User: The target is a GRAM domain-containing protein from Curtobacterium: MNGSRGDAERERLDAALLAEEVVLSVAEAKTIIPSTKGLLAITAARVIYTSKRRSWTADLHQAATVSLTRERSRGTIRITSASHVEVFSAKWDAASDLVNVLLTQQAALAEASP

The starting antibody Fv is: VH: QVQLVQSGAEVKKPGSSVKVSCKASGGTFSNHIFSWVRQAPGQGLEWMGWIIELTGKANYAQKFQGRVIITADESSNTAYMELNSLKSEDTAVYYCAKLVLLNVKIGGQRKLVAGEIWGQGTMVTVSS VL: DIVLTQTPLSLPVSLGDQASISCRSSQSLVNSYGYSAFHWYLQKPGQSPKLLIYKISNRASGVPDRFSGSGSGTDFTLKISRVEAEDLGVYFCSQRDYGLHYTFGAGTKLELK

Modelled complex:
């Protein structure tokens, strides 16, 4: 990502990372309510969303279900944790890649839990 | 409890293909990963590959790359394994297995714990 | 490639005996979380493999406490304190990496003398 907008988006994401936390997959994503544009990232242990006006995180071992639906060239990712649903829209290829990484990391974490 | 039910036994000629199905039913379907494992008569277990049902992304063991196609139908919660260019060495019982993520209460907290369910197996015999 | 080597390949016993089965990995099985995805399966004649012990030492649901698993790094052991007839069959060790790629040992047949 080039330009000052892309730098600012990545800078917000980097600030939300824990020490030595590594991003495994990241893409531009939009929220629906409220409508925001930001970055959705998967690490080994977390899902992280950052934008100018909001941020959200969830531990992968606490993310109960994930769904993915396609509308033309976009994917809608729904992450249900406890009683909360977070909904993200991204380009289809990006959404698919994010979900693949999320599910493989979630499975690995579930095996790592005591 | 989740159950995996596989399609019936098949007898095939060398050079043909076989497609085995694996339907998950019962329980909560919070996991999306099917694996395929085979066992030749008198032999050990051999992993063939897996699929993430939700995205259709499959990953294959190197030995089977180019001969195996693993697919899934999310709406019917069914995975398929197709093995092409069959040889007598492909005579085996073919098993599906599903990674099951269970929501378990541990010390007052809800956590996801991995489990695994196996199908009953499908005998595929390749003979002239 | 990770190789799992089981010993012995055949273990003749009398009912009531203690039994011990070893599995050695060609590489350490500790992931970045300090966890090993090392499991034991039992396959009885004419049946599919069934999970017996998961994560080295945790008994699967319905598995009697006469079964215990131990080990770390590269060396793993399954023990049966008093063998019963229902324990006869083939025992497999397995590991699963981050890509959910399975590796199995060759198996140990627990059988009557």
């Amino acid at each position: 990502m080039n330009g000052s907008r892309g730098d600012a988006e990545r800078e917000r994401l980097d600030a939300a990372l824990l020490a030595e936390e590594v991003v495994l997959s990241v893409a531009e994503a939009k929220t629906i309510i409220p409508s925001t544009k930001g970055l959705l990232a998967i690490t080994a242990a977390r899902v992280i969303y950052t934008s100018k006006r909001r941020s959200w995180t969830a531990d992968l071992h606490q993310a109960a279900t994930v769904s993915l639906t396609r509308e033309r060239s976009r994917g809608t990712i729904r992450i249900t944790s406890a009683s909360h649903v977070e909904v993200f829209s991204a380009k289809w290829d990006a959404a698919s890649d994010l979900v693949n990484v999320l599910l493989t990391q979630q499975a690995a974490l579930a095996e790592a839990s005591p | 409890q989740v159950q995996l039910v596989q399609s019936g036994a098949e007898v095939k000629k060398p050079g043909s293909s076989v497609k085995v199905s694996c339907k998950a039913s019962g329980g909560t379907f919070s996991n999306h990963i099917f694996s395929w494992v085979r066992q030749a008569p008198g032999q050990g277990l051999e992993w063939m590959g897996w699929i993430i049902e939700l995205t259709g992304k499959a990953n294959y063991a190197q030995k089977f790359q180019g001969r195996v196609i693993i697919t899934a139908d999310e709406s019917s919660n069914t995975a398929y394994m197709e093995l092409n260019s069959l040889k007598s060495e492909d005579t085996a019982v073919y098993y599906c297995a599903k990674l099951v993520l269970l929501n378990v209460k541990i010390g007052g907290q809800r956590k996801l714990v991995a489990g695994e369910i196996w199908g009953q197996g499908t005998m595929v015999t390749v003979s002239s | 490639d990770i190789v799992l080597t089981q010993t012995p390949l055949s273990l003749p016993v009398s009912l009531g005996d203690q039994a011990s089965i070893s599995c050695r990995s060609s590489q350490s099985l500790v992931n970045s979380y300090g966890y090993s995805a090392f499991h034991w399966y039992l396959q009885k004649p004419g049946q599919s493999p069934k999970l017996l012990i998961y994560k080295i030492s945790n008994r699967a649901s319905g598995v009697p406490d006469r079964f215990s698993g131990s080990g770390s790094g590269t060396d793993f052991t399954l023990k049966i304190s008093r063998v019963e007839a229902e324990d006869l069959g083939v025992y497999f060790c397995s590991q699963r990496d981050y890509g959910l790629h399975y590796t199995f040992g060759a198996g140990t047949k627990l059988e009557l003398k």

Where do they meet?

Advisor: Mainly along the target's C-terminal helix and tail, from V99 to S113, with further contacts at target loop residues A44 and H61. Numbering is sequential along each chain. All structures and binding effects here come from computation rather than measurement.

User: What does heavy-chain L54I/A58P/V113L do?

Advisor: Heavy-chain L54 grazes target V66, S67, L68, V99 and L103, heavy-chain V113 grazes target A110, and heavy-chain A58 has no lasting contact. The design is computed to be favorable and becomes the parent sequence. Heavy-chain I54 settles against target S67, V99 and L103, while the other two substitutions add no contacts of their own. Isoleucine may fit this largely hydrophobic patch better, though its effect is not isolated.

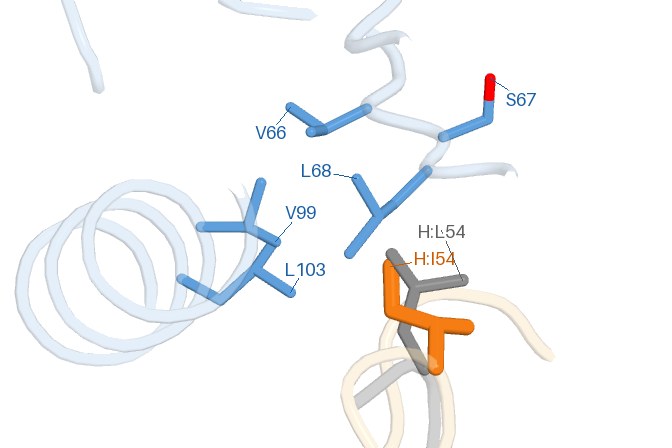
Heavy-chain L54I, old side chain gray and new orange, beside target V66, S67, L68, V99 and L103 in blue. In every panel, a dashed line is a polar contact in that particular model; only those that persist from model to model count as bonds in the text.

User: And heavy-chain L99K/L112Y with light-chain Y33W?

Advisor: Heavy-chain L99 touches target A107 and E111, heavy-chain L112 meets target Q106, and light-chain Y33 meets target A44. This design comes out far behind in the prediction. It cannot be placed reliably, so any harm from added charge or bulk is conjecture.

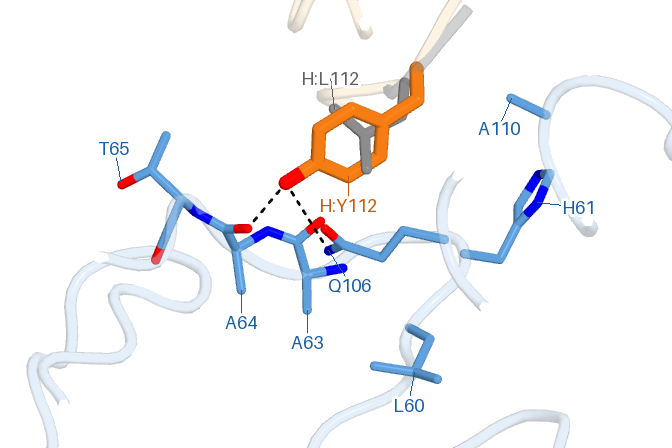
Heavy-chain L112Y near target H61, Q106 and A110.

User: What about light-chain R96T/L100I?

Advisor: The arginine forms a salt bridge with target E111, and the leucine rests on target T104. The pair is predicted to be damaging. Isoleucine keeps the leucine's contact, but threonine has no steady partner, suggesting that the lost charge pairing matters.

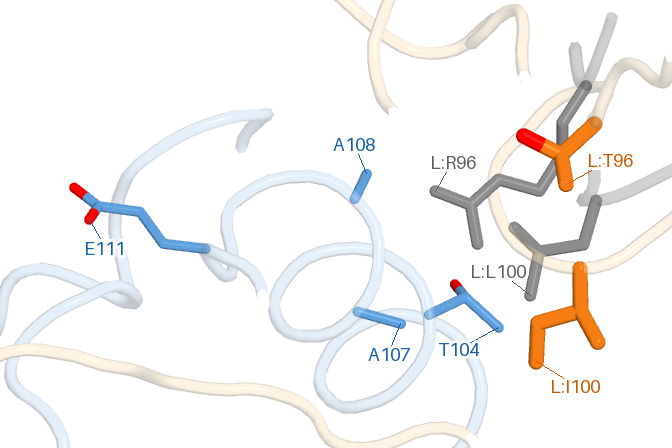
Light-chain R96T/L100I near target T104, A107, A108 and E111.

User: How does heavy-chain H32N/R110P fare?

Advisor: The histidine has no stable contact in the parent sequence, and the arginine brushes target Q62. The design comes out ahead in the prediction and is carried forward. Asparagine adds no contact, and proline only skims target Q62 and A63. However, heavy-chain K111, L112 and L113 now engage target E111, with the lysine taking over the salt bridge from light-chain R96. Proline may help by restricting the shape of CDR-H3.

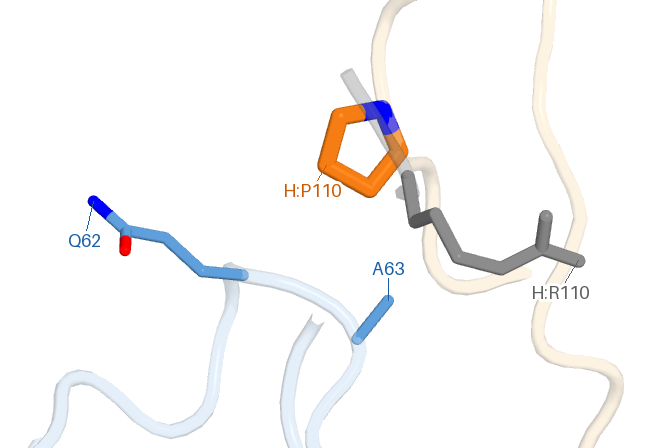
Heavy-chain R110P near target Q62 and A63.

User: What happens with heavy-chain N103M/A114H and light-chain Y98M?

Advisor: Heavy-chain N103 touches target A63, heavy-chain A114 shares backbone hydrogen bonds with target E111 and S113, and light-chain Y98 touches target L24. The combination is computed to be strongly unfavorable. The heavy-chain methionine meets target Q62 and A64, and the light-chain one target A108. Histidine leans on target E111 without the backbone bonds, perhaps because it is too bulky.

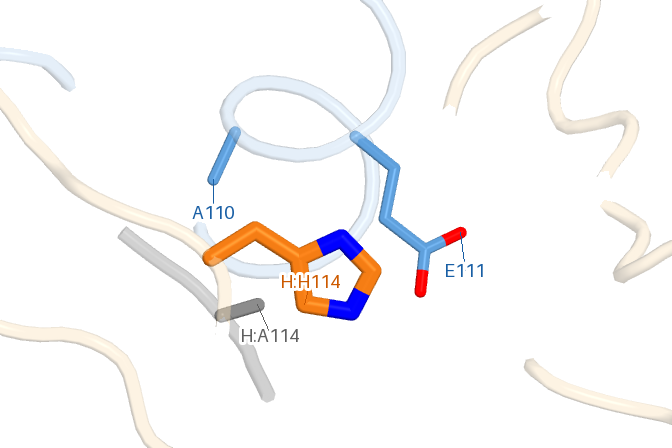
Heavy-chain A114H near target A110 and E111.

User: And heavy-chain W50H/K111Y with light-chain Y33L?

Advisor: Heavy-chain W50 covers target N100 and T104, and heavy-chain K111 pairs with target E111. Light-chain Y33 hydrogen-bonds to target E21 and touches target A45. The design comes out behind in the prediction, and the antibody shifts. Histidine loses contact, the new tyrosine meets target H61 and S113, and leucine meets target A44. Losing both helix packing and the salt bridge plausibly contributes.

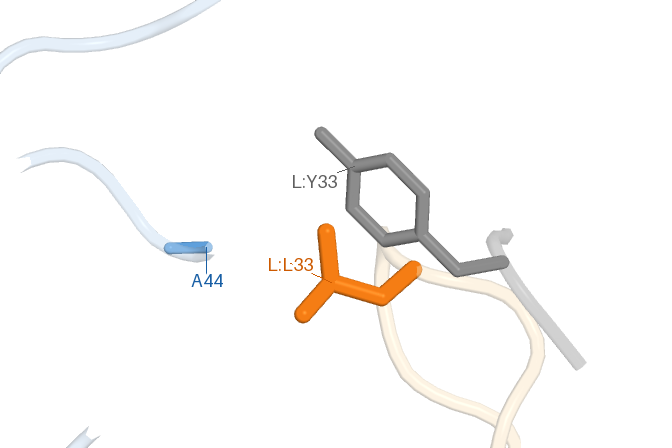
Light-chain Y33L near target A44, with the old antibody overlaid on the new pose.

User: What about heavy-chain I52F/P110L?

Advisor: Isoleucine sits against target N100 and L103, while proline skims target Q62 and A63. These substitutions are predicted to be severely damaging. Phenylalanine keeps the same partners and leucine remains peripheral, but heavy-chain W50, I54 and K57 lose contacts with the target helix. The larger ring may displace its neighbors, or removing proline may loosen CDR-H3.

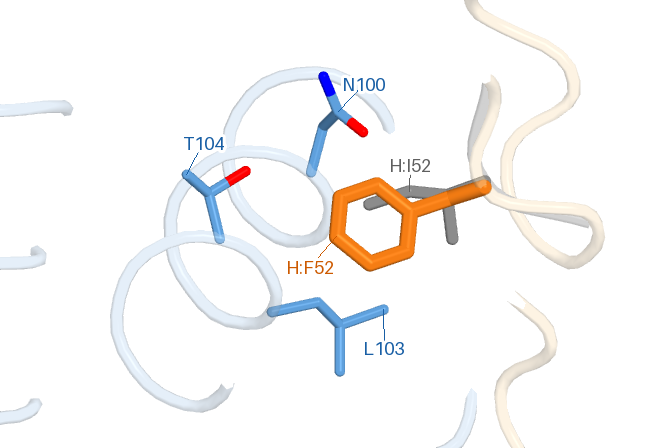
Heavy-chain I52F near target N100, L103 and T104.

User: How does heavy-chain L113I with light-chain S32L/R96Y do?

Advisor: Heavy-chain L113 lies against target E111 and S113. Light-chain S32 grazes target E20, and light-chain R96 hydrogen-bonds to the target T104 backbone. The result is computed to be very unfavorable. Isoleucine contacts target S113 and P114, leucine brushes target E20 and V22, and tyrosine meets target A108. Altered tail packing or the missing hydrogen bond could matter, but neither clearly explains so large a drop.

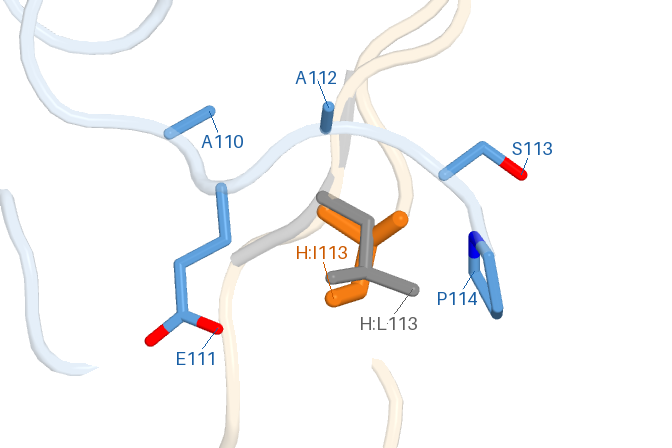
Heavy-chain L113I along target A110 to P114.

User: And heavy-chain P110K/L112P with light-chain Y33N?

Advisor: Heavy-chain P110 skims target Q62 and A63, and light-chain Y33 contacts target E21 and A45. Heavy-chain L112 touches target Q106 and A110 and bonds backbone to backbone with target E111. In the prediction, this design comes out far behind. Lysine makes no steady contact, and asparagine only grazes target L109. The new proline meets target A63 and A110, but the backbone bond and neighboring salt bridge disappear. Proline lacks an amide hydrogen, which may disrupt pairing with the tail.

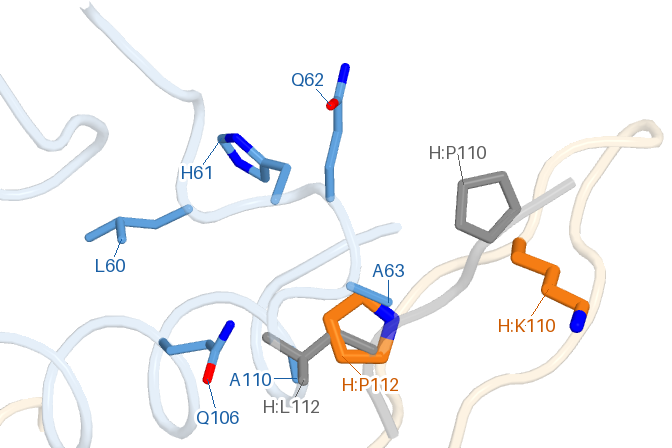
Heavy-chain P110K/L112P near target L60 to A63, Q106 and A110.

User: What does heavy-chain V100T/G115S with light-chain Y98V do?

Advisor: Heavy-chain V100 has no persistent contact, heavy-chain G115 brushes target S113, and light-chain Y98 touches target L24. This design is predicted to be advantageous and becomes the parent sequence. The heavy-chain substitutions add no contacts, while the light-chain V98 backbone hydrogen-bonds to target Q105. A compact side chain may let CDR-L3 approach the helix, though any of the three could contribute.

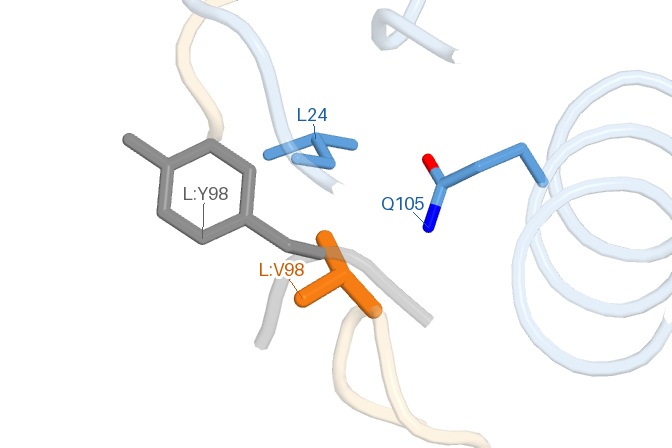
Light-chain Y98V near target L24 and Q105.

User: What about heavy-chain L99G with light-chain Y33K/S61K?

Advisor: Leucine rests on target A107, and serine on target P114. Tyrosine nestles among target A44, A45 and L109, hydrogen-bonding to the target A44 backbone. The set is computed to be highly unfavorable. Heavy-chain G99 and light-chain K33 both lose contact, which probably outweighs a new hydrogen bond from light-chain K61 to the target P114 backbone.

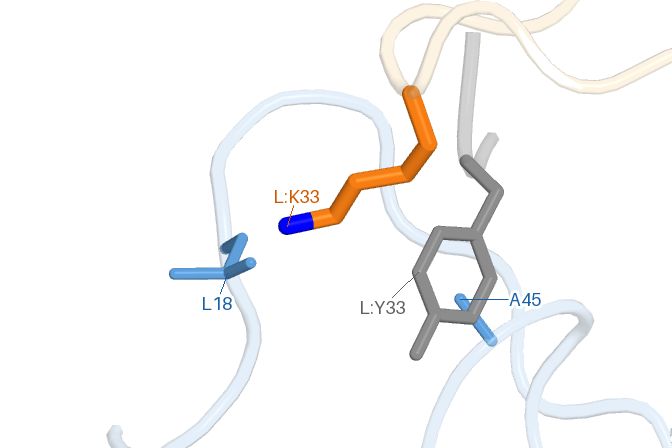
Light-chain Y33K near target L18 and A45, with the old antibody overlaid on the new pose.

User: And heavy-chain N103E with light-chain Y54F?

Advisor: Asparagine touches target A63 and T65, and the framework tyrosine touches target E111 and A112. The pair comes out behind in the prediction. Glutamate moves to target A64, and phenylalanine keeps only target A112. Either the added charge or the missing hydroxyl could be responsible.

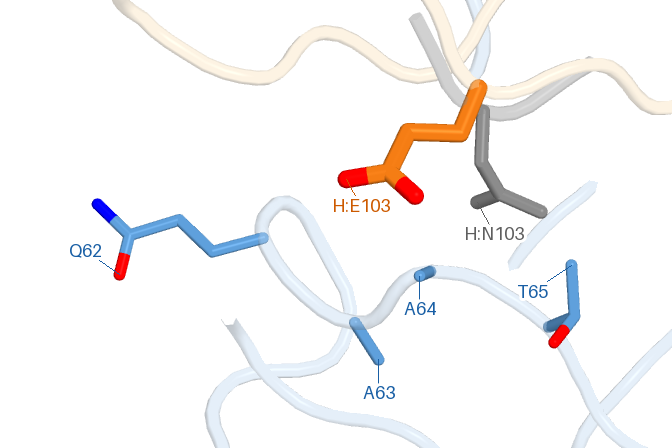
Heavy-chain N103E near target Q62 to T65.

User: How does heavy-chain N103S/K111R/A114S fare?

Advisor: Asparagine touches target A63 and T65, lysine pairs with target E111, and alanine makes backbone bonds to target E111 and S113. The substitutions are predicted to be tolerated, with essentially no change, so the parent sequence stays. Heavy-chain S103 touches target A64 and hydrogen-bonds to the target H61 backbone. The tail interactions survive, probably because arginine preserves the charge and heavy-chain S114 remains small.

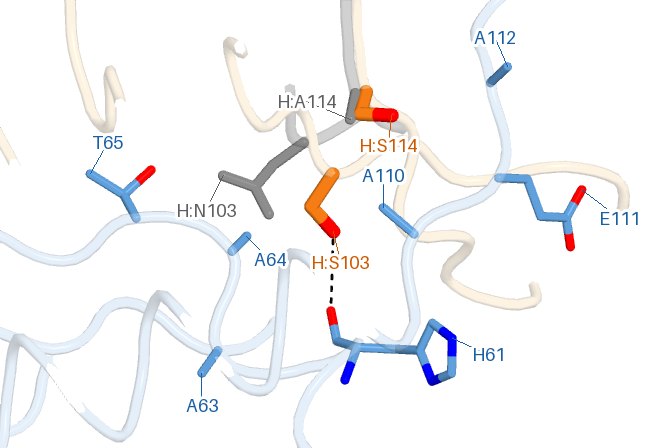
Heavy-chain N103S/A114S near target H61, A63 to T65 and A110 to A112.

User: What happens with heavy-chain T55R/S115P and light-chain Y33T?

Advisor: Heavy-chain T55 fits among target L68, S96, V99 and N100, hydrogen-bonding to the last. Heavy-chain S115 brushes target S113, and light-chain Y33 contacts target A44, A45 and L109. The design is predicted to be severely damaging. No dependable arrangement emerges, so contacts cannot explain it, although arginine may be too large for threonine's niche.

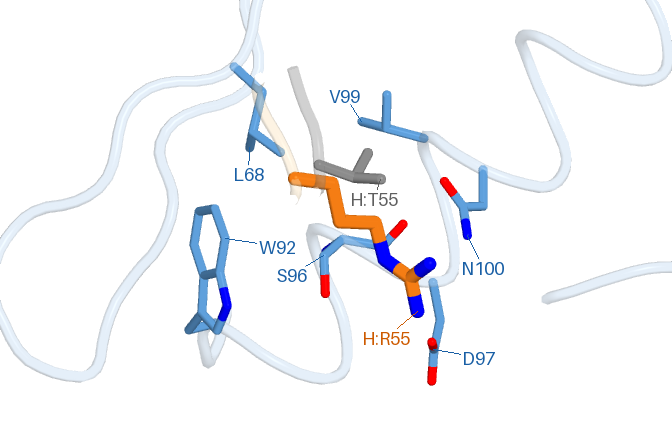
Heavy-chain T55R, overlaid on the earlier pose, near target L68, W92, S96, D97, V99 and N100.

User: And heavy-chain P110Y with light-chain K55I/V98L?

Advisor: Proline skims target Q62 and A63, lysine hydrogen-bonds to the backbone of target L109 and A110, and valine's backbone bonds to target Q105. This combination is computed to be strongly unfavorable. Tyrosine and leucine have no steady partners, and isoleucine only grazes target A110 and E111. Losing the hydrogen bonds around the helix end is a plausible cause.

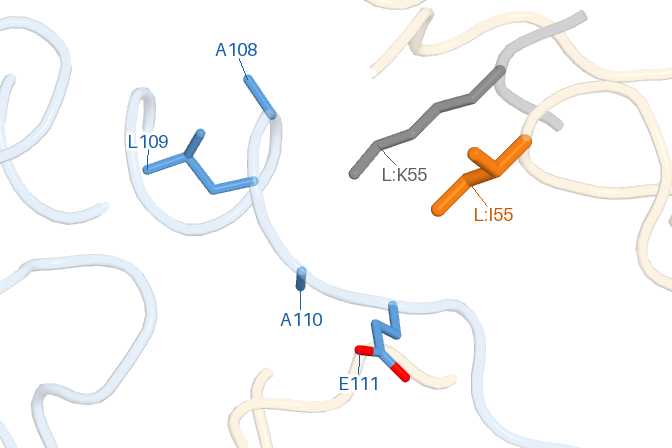
Light-chain K55I near target A108 to E111.

User: Which design is best overall?

Advisor: The one carrying heavy-chain H32N/L54I/A58P/V100T/R110P/V113L/G115S and light-chain Y98V. It comes out far ahead of the start in the prediction, with a confidently modelled interface: VH: QVQLVQSGAEVKKPGSSVKVSCKASGGTFSNNIFSWVRQAPGQGLEWMGWIIEITGKPNYAQKFQGRVIITADESSNTAYMELNSLKSEDTAVYYCAKLTLLNVKIGGQPKLLASEIWGQGTMVTVSS VL: DIVLTQTPLSLPVSLGDQASISCRSSQSLVNSYGYSAFHWYLQKPGQSPKLLIYKISNRASGVPDRFSGSGSGTDFTLKISRVEAEDLGVYFCSQRDVGLHYTFGAGTKLELK

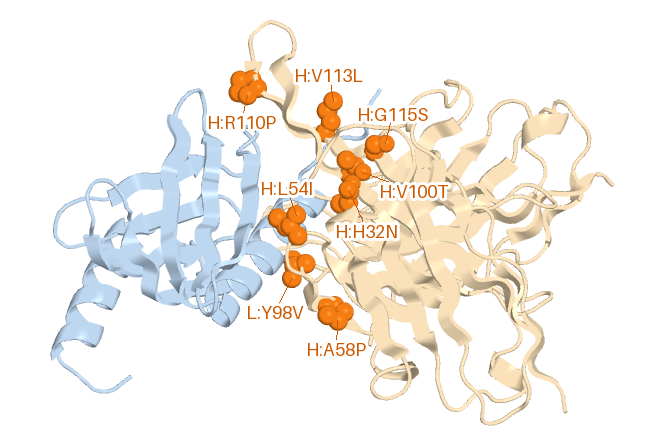
The whole final complex, target pale blue and antibody pale orange, with substituted side chains as orange spheres.

User: What does this target want from a binder?

Advisor: Along the target helix, the predictions favor closely fitted packing from heavy-chain W50, I52, I54, L99 and L101, with a small polar heavy-chain T55 and a positive heavy-chain K57 beside target D93 and D97. At the tail, they favor lysine or arginine at heavy-chain 111 for target E111, leucines at heavy-chain 112 and 113, and a small heavy-chain 114 that permits backbone pairing, possibly supported by heavy-chain P110. They also favor aromatic light-chain Y33, the hydrogen-bond donors light-chain K55 and R96, and compact light-chain V98.

They disfavor extra bulk at heavy-chain 52, 55 or 114, proline at heavy-chain 112, and replacing heavy-chain L99, heavy-chain P110 or light-chain Y33. Every design combines substitutions, so these single-position preferences remain inferences.